Target, a DUF2493 domain-containing protein: MRLLVCGGRHFEDAEMVHHELTALHWRKPISVVVHGSIAGVGIIAEAWARRHGIAVVRYPPNWEFYGKKAEGLRSDFMLTDSRPDFVVAFPGGRHTADLVQRAINVGLAVLAIPPNTAGACPVAKHPPQRGQPTTASL

Starting antibody Fv, numbered sequentially along each chain: VH: EVQLVQSGAEVKKPGSSVKVSCKASGGIFSYLPISWVRQAPGQGLEWMGVIDIYKGTTNYAQKFQGRVTITADESTSTAYMELSSLRSEDTAVYYCARLDAEDNTLESWGQGTLVTVSS VL: NFMLTQPHSVSESPGKTVTISCTRSSGSIVDYYVQWYQQRPGSAPTTVIYEDDESFSGVPDRFSGSIDSSSNSASLTISGLKTEDEADYYCQSVDVDNRELVFGGGTKLTVL

The two are predicted to dock like this:
Amino acid sequence: MRLLVCGGRHFEDAEMVHHELTALHWRKPISVVVHGSIAGVGIIAEAWARRHGIAVVRYPPNWEFYGKKAEGLRSDFMLTDSRPDFVVAFPGGRHTADLVQRAINVGLAVLAIPPNTAGACPVAKHPPQRGQPTTASL
Amino acid sequence: EVQLVQSGAEVKKPGSSVKVSCKASGGIFSYLPISWVRQAPGQGLEWMGVIDIYKGTTNYAQKFQGRVTITADESTSTAYMELSSLRSEDTAVYYCARLDAEDNTLESWGQGTLVTVSS
Amino acid sequence: NFMLTQPHSVSESPGKTVTISCTRSSGSIVDYYVQWYQQRPGSAPTTVIYEDDESFSGVPDRFSGSIDSSSNSASLTISGLKTEDEADYYCQSVDVDNRELVFGGGTKLTVL
Repeated sequence: MRLLVCGGRHFEDAEMVHHELTALHWRKPISVVVHGSIAGVGIIAEAWARRHGIAVVRYPPNWEFYGKKAEGLRSDFMLTDSRPDFVVAFPGGRHTADLVQRAINVGLAVLAIPPNTAGACPVAKHPPQRGQPTTASL
Repeated sequence: EVQLVQSGAEVKKPGSSVKVSCKASGGIFSYLPISWVRQAPGQGLEWMGVIDIYKGTTNYAQKFQGRVTITADESTSTAYMELSSLRSEDTAVYYCARLDAEDNTLESWGQGTLVTVSS
Repeated sequence: NFMLTQPHSVSESPGKTVTISCTRSSGSIVDYYVQWYQQRPGSAPTTVIYEDDESFSGVPDRFSGSIDSSSNSASLTISGLKTEDEADYYCQSVDVDNRELVFGGGTKLTVL
């Protein structure tokens, strides 16, 4: 199956990503991993796909050309161009929620993965990762 | 886009309770938490609490602990805020908003619900 | 417990630049994200800046955020002021120890 993987740009739980992707792969073999981020979940999913010999397709936003509209335009193009069979959404924020909405609107099934830790927000500031792109570098 | 639509204005007597609803449209309702914020006339914004809908866990501002109850109904995509033992100083506009769990940003604000507490 | 202190009001002429400050009374402002909200009279707040300096979707580039660690403050800067920018502005951060969101007192911007 063509799997779209999304989640928070600050998400760091590599064990959760590995576990869920491996379980999905055993149930229905993943032929390609599609993602829109080179930070957070995207980097982790690529490392997992590489270990399993699975192809990766990236859909980075064009911040330089589209500015603030880049993420939404990327999400629409990614969904249309990659034609994923299934979406898995790891814990994240508004950008992941927006992508999930767009996926539902085009009729895709979405599996949302709950956070491992208990407790309602609010949370402490996530430290910026040094030398890593944020949502601006997908 | 997720949109939040709140219930209509209410007039309450001191000592009673109010329950304000916040209906979400779009997305997966449980994916982001729902927070409640109030604003007394001519005053600033005051955070009341949040529900993590997926886990059903809540966190309340210390000022409202024991008087506020935040709940959600996934079948109707609706969050609720109930404030008990109402006083005149509870007269305010009550807002719901989505909470971005990564940075604590509030977004997709509801239109607000005026609650008037008068004797 | 801490406070976020904003000036009560600021005013400036169309086309000029205004800066609204938000000073954290305890704890280091660099350790916690600051958001900025705009509220026009009779309307719900809207988000303008998140994560200190990131512009929210649909917000004009003339809105910018910054952090000054030496004064323990955040700033919202609005350049090329327009009459439509006349609103109340709130900063917001987090009290991690009490697990609460905290708003500044608000600043009324008048565009003369």

All structures and binding outcomes here were computed, not measured.

The first mutant carried light-chain F56P in CDR-L2, where the phenylalanine had rested against target R94. When this edit was introduced, predicted binding improved, and the mutant became the working design. The proline only grazed target K68, but neighbouring light-chain S55 gained a hydrogen bond to that lysine, while heavy-chain D103 lost its salt bridge to target R9. Proline may have helped by stiffening the loop beside target K68.

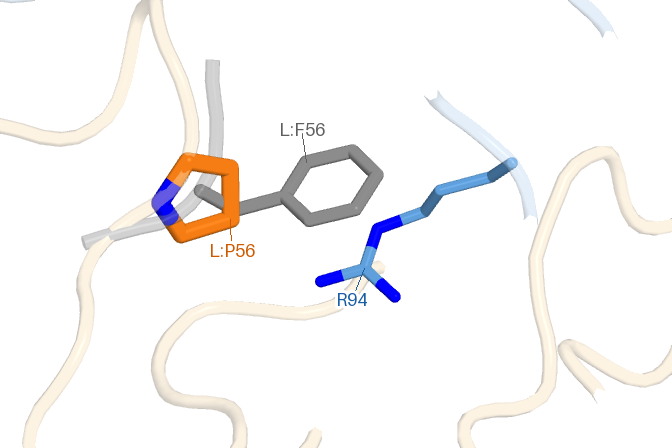
Light-chain F56P with target R94, showing the old side chain in gray, the new one in orange and the target in blue. Here and below, any dashes link polar atoms that lie close in one sampled model; some don't hold up in repeat predictions, and the text doesn't count them.

Heavy-chain N59P replaced a CDR-H2 asparagine that lightly touched target C121. Once it was in the sequence, predicted affinity was far lower than that of the working design. The antibody adopted a different pose, with the proline brushing target E64. Since the old contact was so faint, the likelier cause was a backbone that could not accommodate proline.

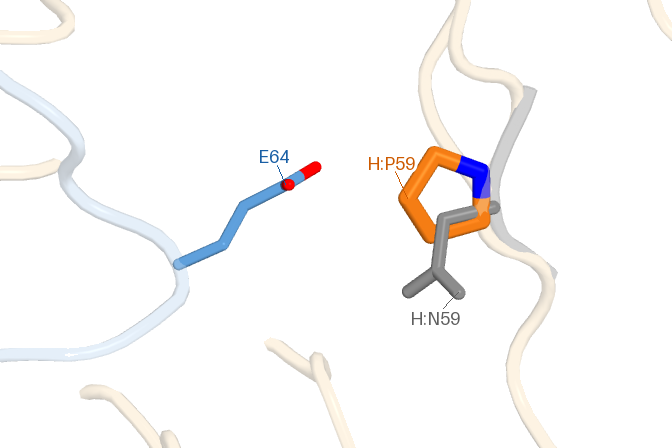
Heavy-chain N59P with target E64, the old binder overlaid on the new pose.

Also in CDR-H2, heavy-chain K55L removed a lysine that hydrogen-bonded to the backbone of target P115 and T117. This edit sent modelled binding sharply down against the working design. The leucine lay against target P60 and N62 in a different pose, suggesting that a branched, purely nonpolar side chain suited the original site poorly.

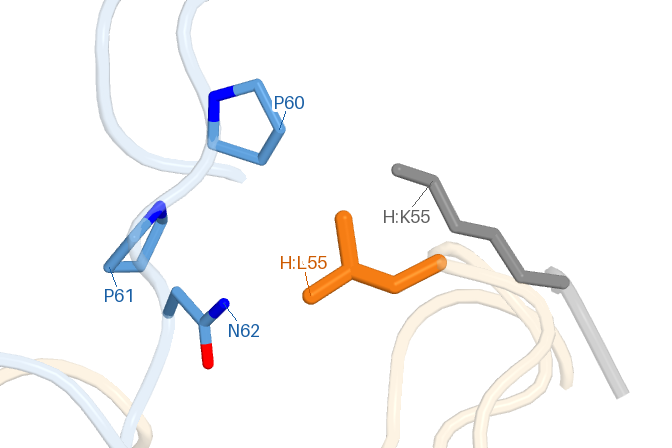
Heavy-chain K55L with target P60, P61 and N62, the old binder overlaid on the new pose.

Heavy-chain Y31N altered a CDR-H1 tyrosine that hydrogen-bonded to the backbone of target F90 and G92 and nestled against G92, T96 and A97. With the working design as the baseline, the edit greatly lowered predicted affinity. The asparagine only skimmed target A97 and V100, the pose shifted, and heavy-chain I28 came away from target V100 and V110. Although polar, asparagine was probably too short to reach the same backbone groups.

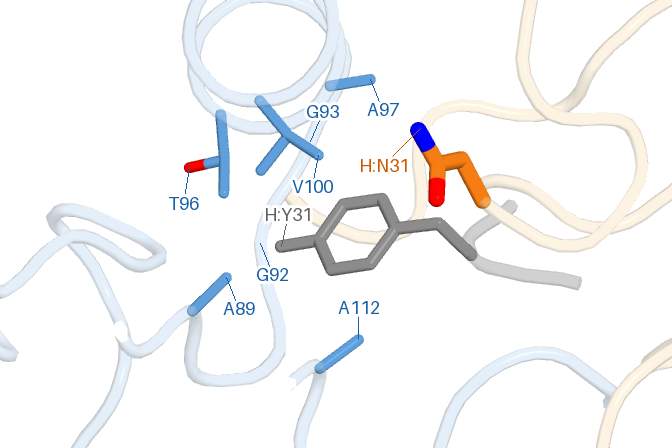
Heavy-chain Y31N with target residues including G92, T96, A97 and V100.

Heavy-chain G26P changed a CDR-H1 glycine in faint contact with target Q101. Within the working design, this change strongly decreased computed affinity. The proline kept that faint contact, but a backbone hydrogen bond to target Q101 passed from heavy-chain V2 to G27, and heavy-chain I28 lost target V110. These small differences hardly explained the loss; the loop may have needed backbone angles that proline cannot adopt.

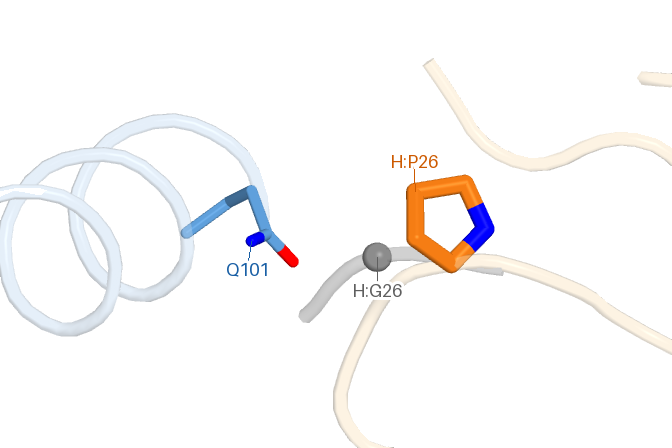
Heavy-chain G26P with target Q101.

In CDR-H3, heavy-chain D100L replaced an aspartate that sat against target G93 and R94, holding the arginine by a salt bridge and a hydrogen bond to its backbone. When the edit entered the working design, predicted binding was greatly weakened. Leucine still touched target R94 but made neither polar interaction, and among other rearrangements heavy-chain Y31 lost its bond to target G92. Nonpolar contact apparently could not replace a carboxylate that matched both the arginine's charge and its backbone.

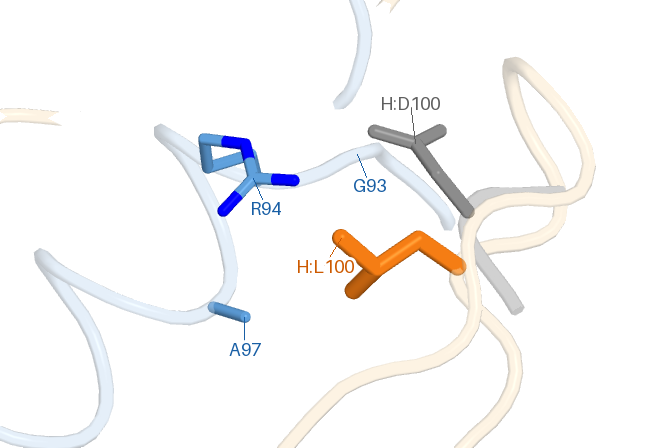
Heavy-chain D100L with target G93, R94 and A97.

Heavy-chain Y31T returned to the tyrosine that spanned the target's F90 to G92 backbone and helix residues T96 and A97. Once threonine was in place, expected affinity was far below that of the working design. It found no stable target contact, the pose shifted, and heavy-chain I28 again lost target V100 and V110. A hydroxyl seemed of little use without the ring that carried it to the target.

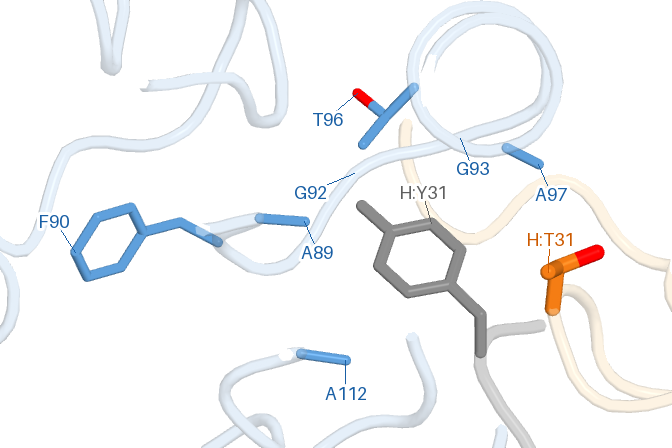
Heavy-chain Y31T with target residues including F90, G92, T96 and A97.

Heavy-chain N104L exchanged a CDR-H3 asparagine that leaned on target P122 and hydrogen-bonded to the backbone of V123. With this edit, predicted binding fell steeply relative to the working design. The leucine met target L138 in a shifted pose, and light-chain V94 and V96 parted from target P122 and A124, respectively. The amide had probably pinned this target loop in a way that leucine could not.

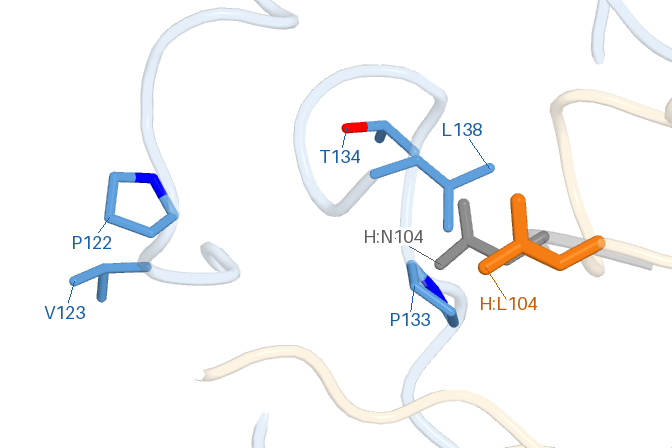
Heavy-chain N104L with target residues including P122, V123 and L138.

Heavy-chain E102D shortened a CDR-H3 glutamate that fitted against target G8, H10 and G92 and hydrogen-bonded to the backbone of R9 and H10. Taking the working design as the baseline, the edit lowered modelled affinity. Aspartate kept the same packing partners and the bond to target R9, but bonded to G93 in place of H10. With charge unchanged, the loss pointed to the value of glutamate's extra reach.

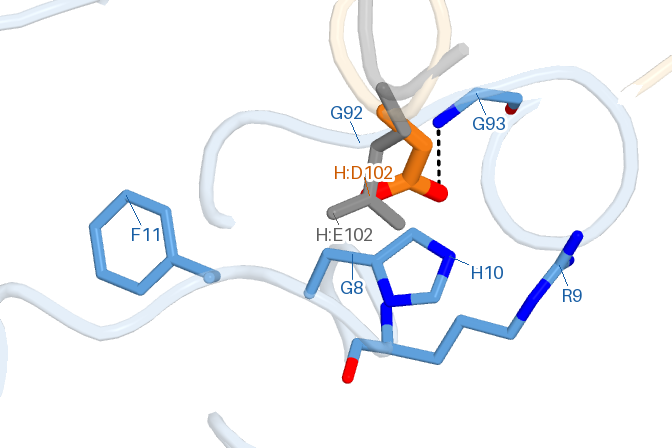
Heavy-chain E102D with target residues including R9, H10, G92 and G93.

Heavy-chain Y31V put a small hydrophobic residue in place of the tyrosine bonded to target F90 and G92. This change to the working design markedly decreased predicted affinity. Valine retained only the contact with target A97. New interactions elsewhere, including a hydrogen bond from heavy-chain T105 to target R94, apparently could not make up for the missing ring and hydroxyl.

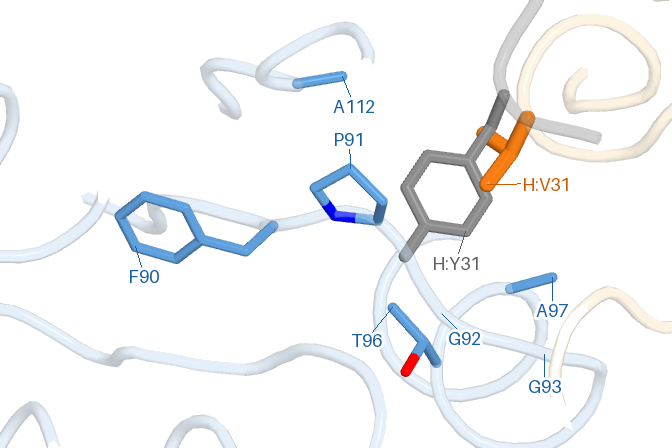
Heavy-chain Y31V with target residues including F90, G92, T96 and A97.

Heavy-chain Y31L placed a longer aliphatic side chain where the tyrosine had touched target F90, G92, T96 and A97. When it was introduced into the working design, computed binding was much weaker. Leucine settled against target A97 and V100 without the backbone hydrogen bonds. Together, the replacements suggested that this site needed tyrosine's combination of length, flat surface and polar tip.

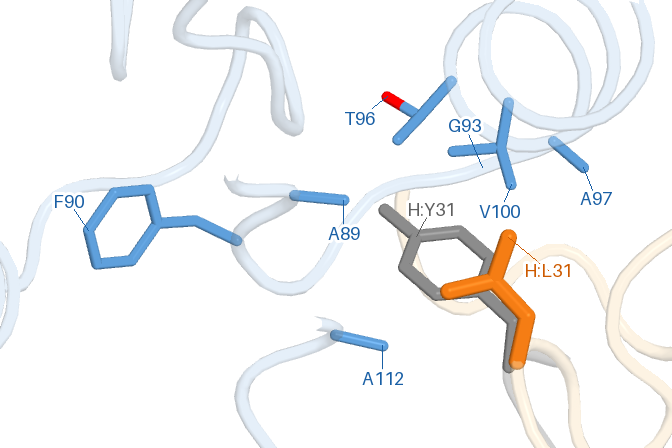
Heavy-chain Y31L with target residues including F90, T96, A97 and V100.

Heavy-chain D52S trimmed a CDR-H2 aspartate that lay against target A120. Once serine was in the sequence, predicted affinity was lower than that of the working design. Serine scarcely reached the alanine, so looser packing was a plausible cause, although the lost charge may also have mattered.

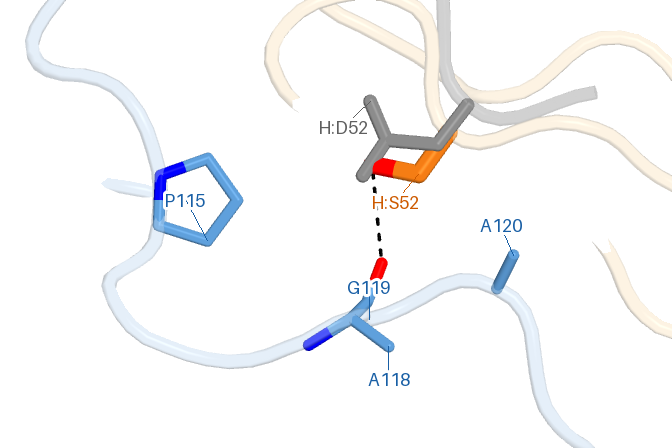
Heavy-chain D52S with target P115, A118, G119 and A120.

Heavy-chain A101P changed a CDR-H3 alanine that only brushed target G92 and V123. The edit moved predicted binding up against the working design and was carried forward. Proline lightly touched those residues as well as target G93 and C121. Next door, heavy-chain E102 gained a salt bridge to target R9 and contact with G93, giving up its packing against G8 and its bond to H10. Heavy-chain L32 also reached target R94. The proline probably acted by shaping the loop and positioning its neighbours.

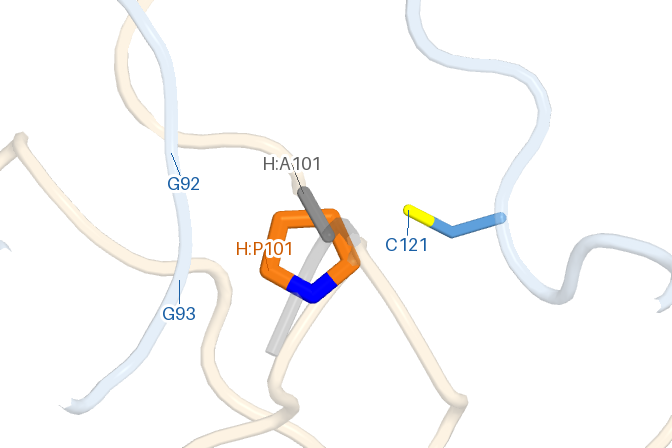
Heavy-chain A101P with target G92, G93 and C121.

Light-chain V96T altered a CDR-L3 valine resting on target A124. Against the updated working design, it kept predicted affinity near baseline and was not retained. Threonine lay against target V123 instead, its similar shape perhaps allowing one modest contact to stand in for another.

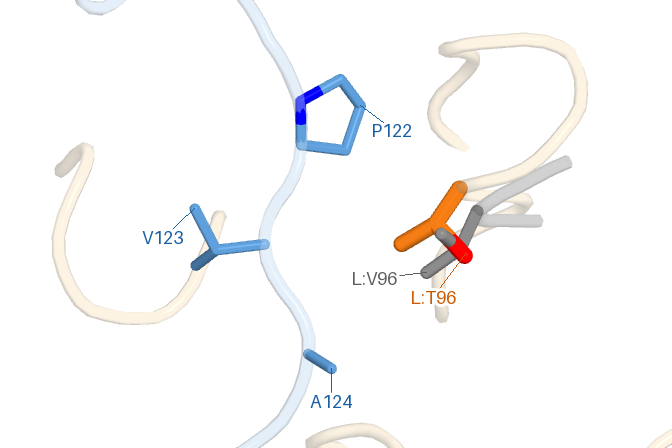
Light-chain V96T with target P122, V123 and A124.

Heavy-chain K55H replaced the CDR-H2 lysine, which by then hydrogen-bonded to the backbone of target P115 and lay along P115, T117 and A118. Within the working design, the change increased predicted affinity, and it was kept. Histidine pressed against target P114 and N116. Heavy-chain Y31 traded packing against target G92 for A112, I113 and P114, while heavy-chain I28 and N104 lost packing against target V110 and V123, respectively. The lysine's hydrogen bond thus seemed dispensable, and a flat, polar ring may have fitted this proline-rich stretch where leucine had not.

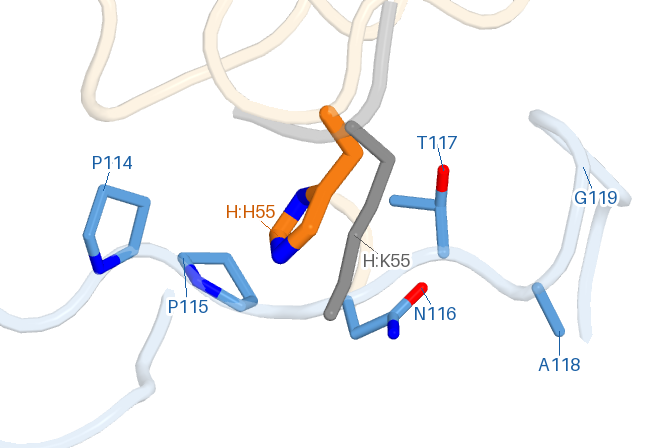
Heavy-chain K55H with target residues P114 through G119.

Light-chain V30S changed a CDR-L1 valine whose backbone hydrogen-bonded to target K125. When it was introduced into the working design, predicted binding was essentially unchanged, and the valine stayed. Serine preserved the bond, presumably because it did not depend on the side chain, although heavy-chain E102 lost its salt bridge to target R9.

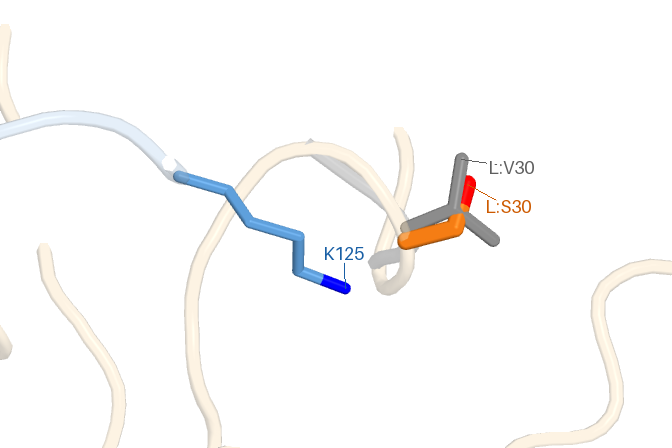
Light-chain V30S with target K125.

The best design overall combined light-chain F56P with heavy-chain K55H+A101P. It was predicted to bind far better than the starting antibody, and its interface was modelled with confidence.

Its sequence: VH: EVQLVQSGAEVKKPGSSVKVSCKASGGIFSYLPISWVRQAPGQGLEWMGVIDIYHGTTNYAQKFQGRVTITADESTSTAYMELSSLRSEDTAVYYCARLDPEDNTLESWGQGTLVTVSS VL: NFMLTQPHSVSESPGKTVTISCTRSSGSIVDYYVQWYQQRPGSAPTTVIYEDDESPSGVPDRFSGSIDSSSNSASLTISGLKTEDEADYYCQSVDVDNRELVFGGGTKLTVL

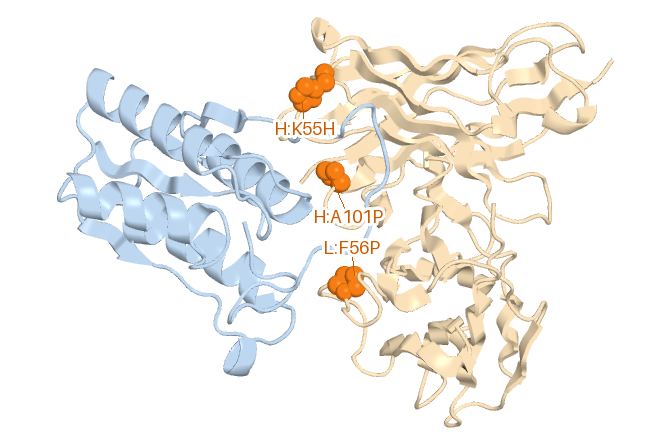
The whole final complex, with the target in pale blue, the binder in pale orange and the side chains that differ from the start as orange spheres.

For this target, the predictions favored a binder that reached exposed loop backbone with polar side chains of suitable length. The heavy chain carried that role through tyrosine at 31 for target F90 and G92, aspartate at 100 for the backbone and charge of target R94, glutamate at 102 for target R9 and its surroundings, and asparagine at 104 for target V123. Along the target's P114 to A120 loop, they preferred aspartate to serine at heavy-chain 52, and histidine to lysine at heavy-chain 55. Acidic light-chain residues also paired with target R9, K68 and K125, though no edit tested them.

Proline was favored at light-chain 56 and heavy-chain 101, where it seemed to help neighbouring residues engage, but strongly disfavored at heavy-chain 26 and 59. Light-chain 30 and 96 accepted small polar residues with no clear predicted gain. The models argued against shortening heavy-chain Y31 or E102, and against putting leucine at heavy-chain 55, 100 or 104, where nonpolar contact was a poor substitute for a polar side chain that fitted.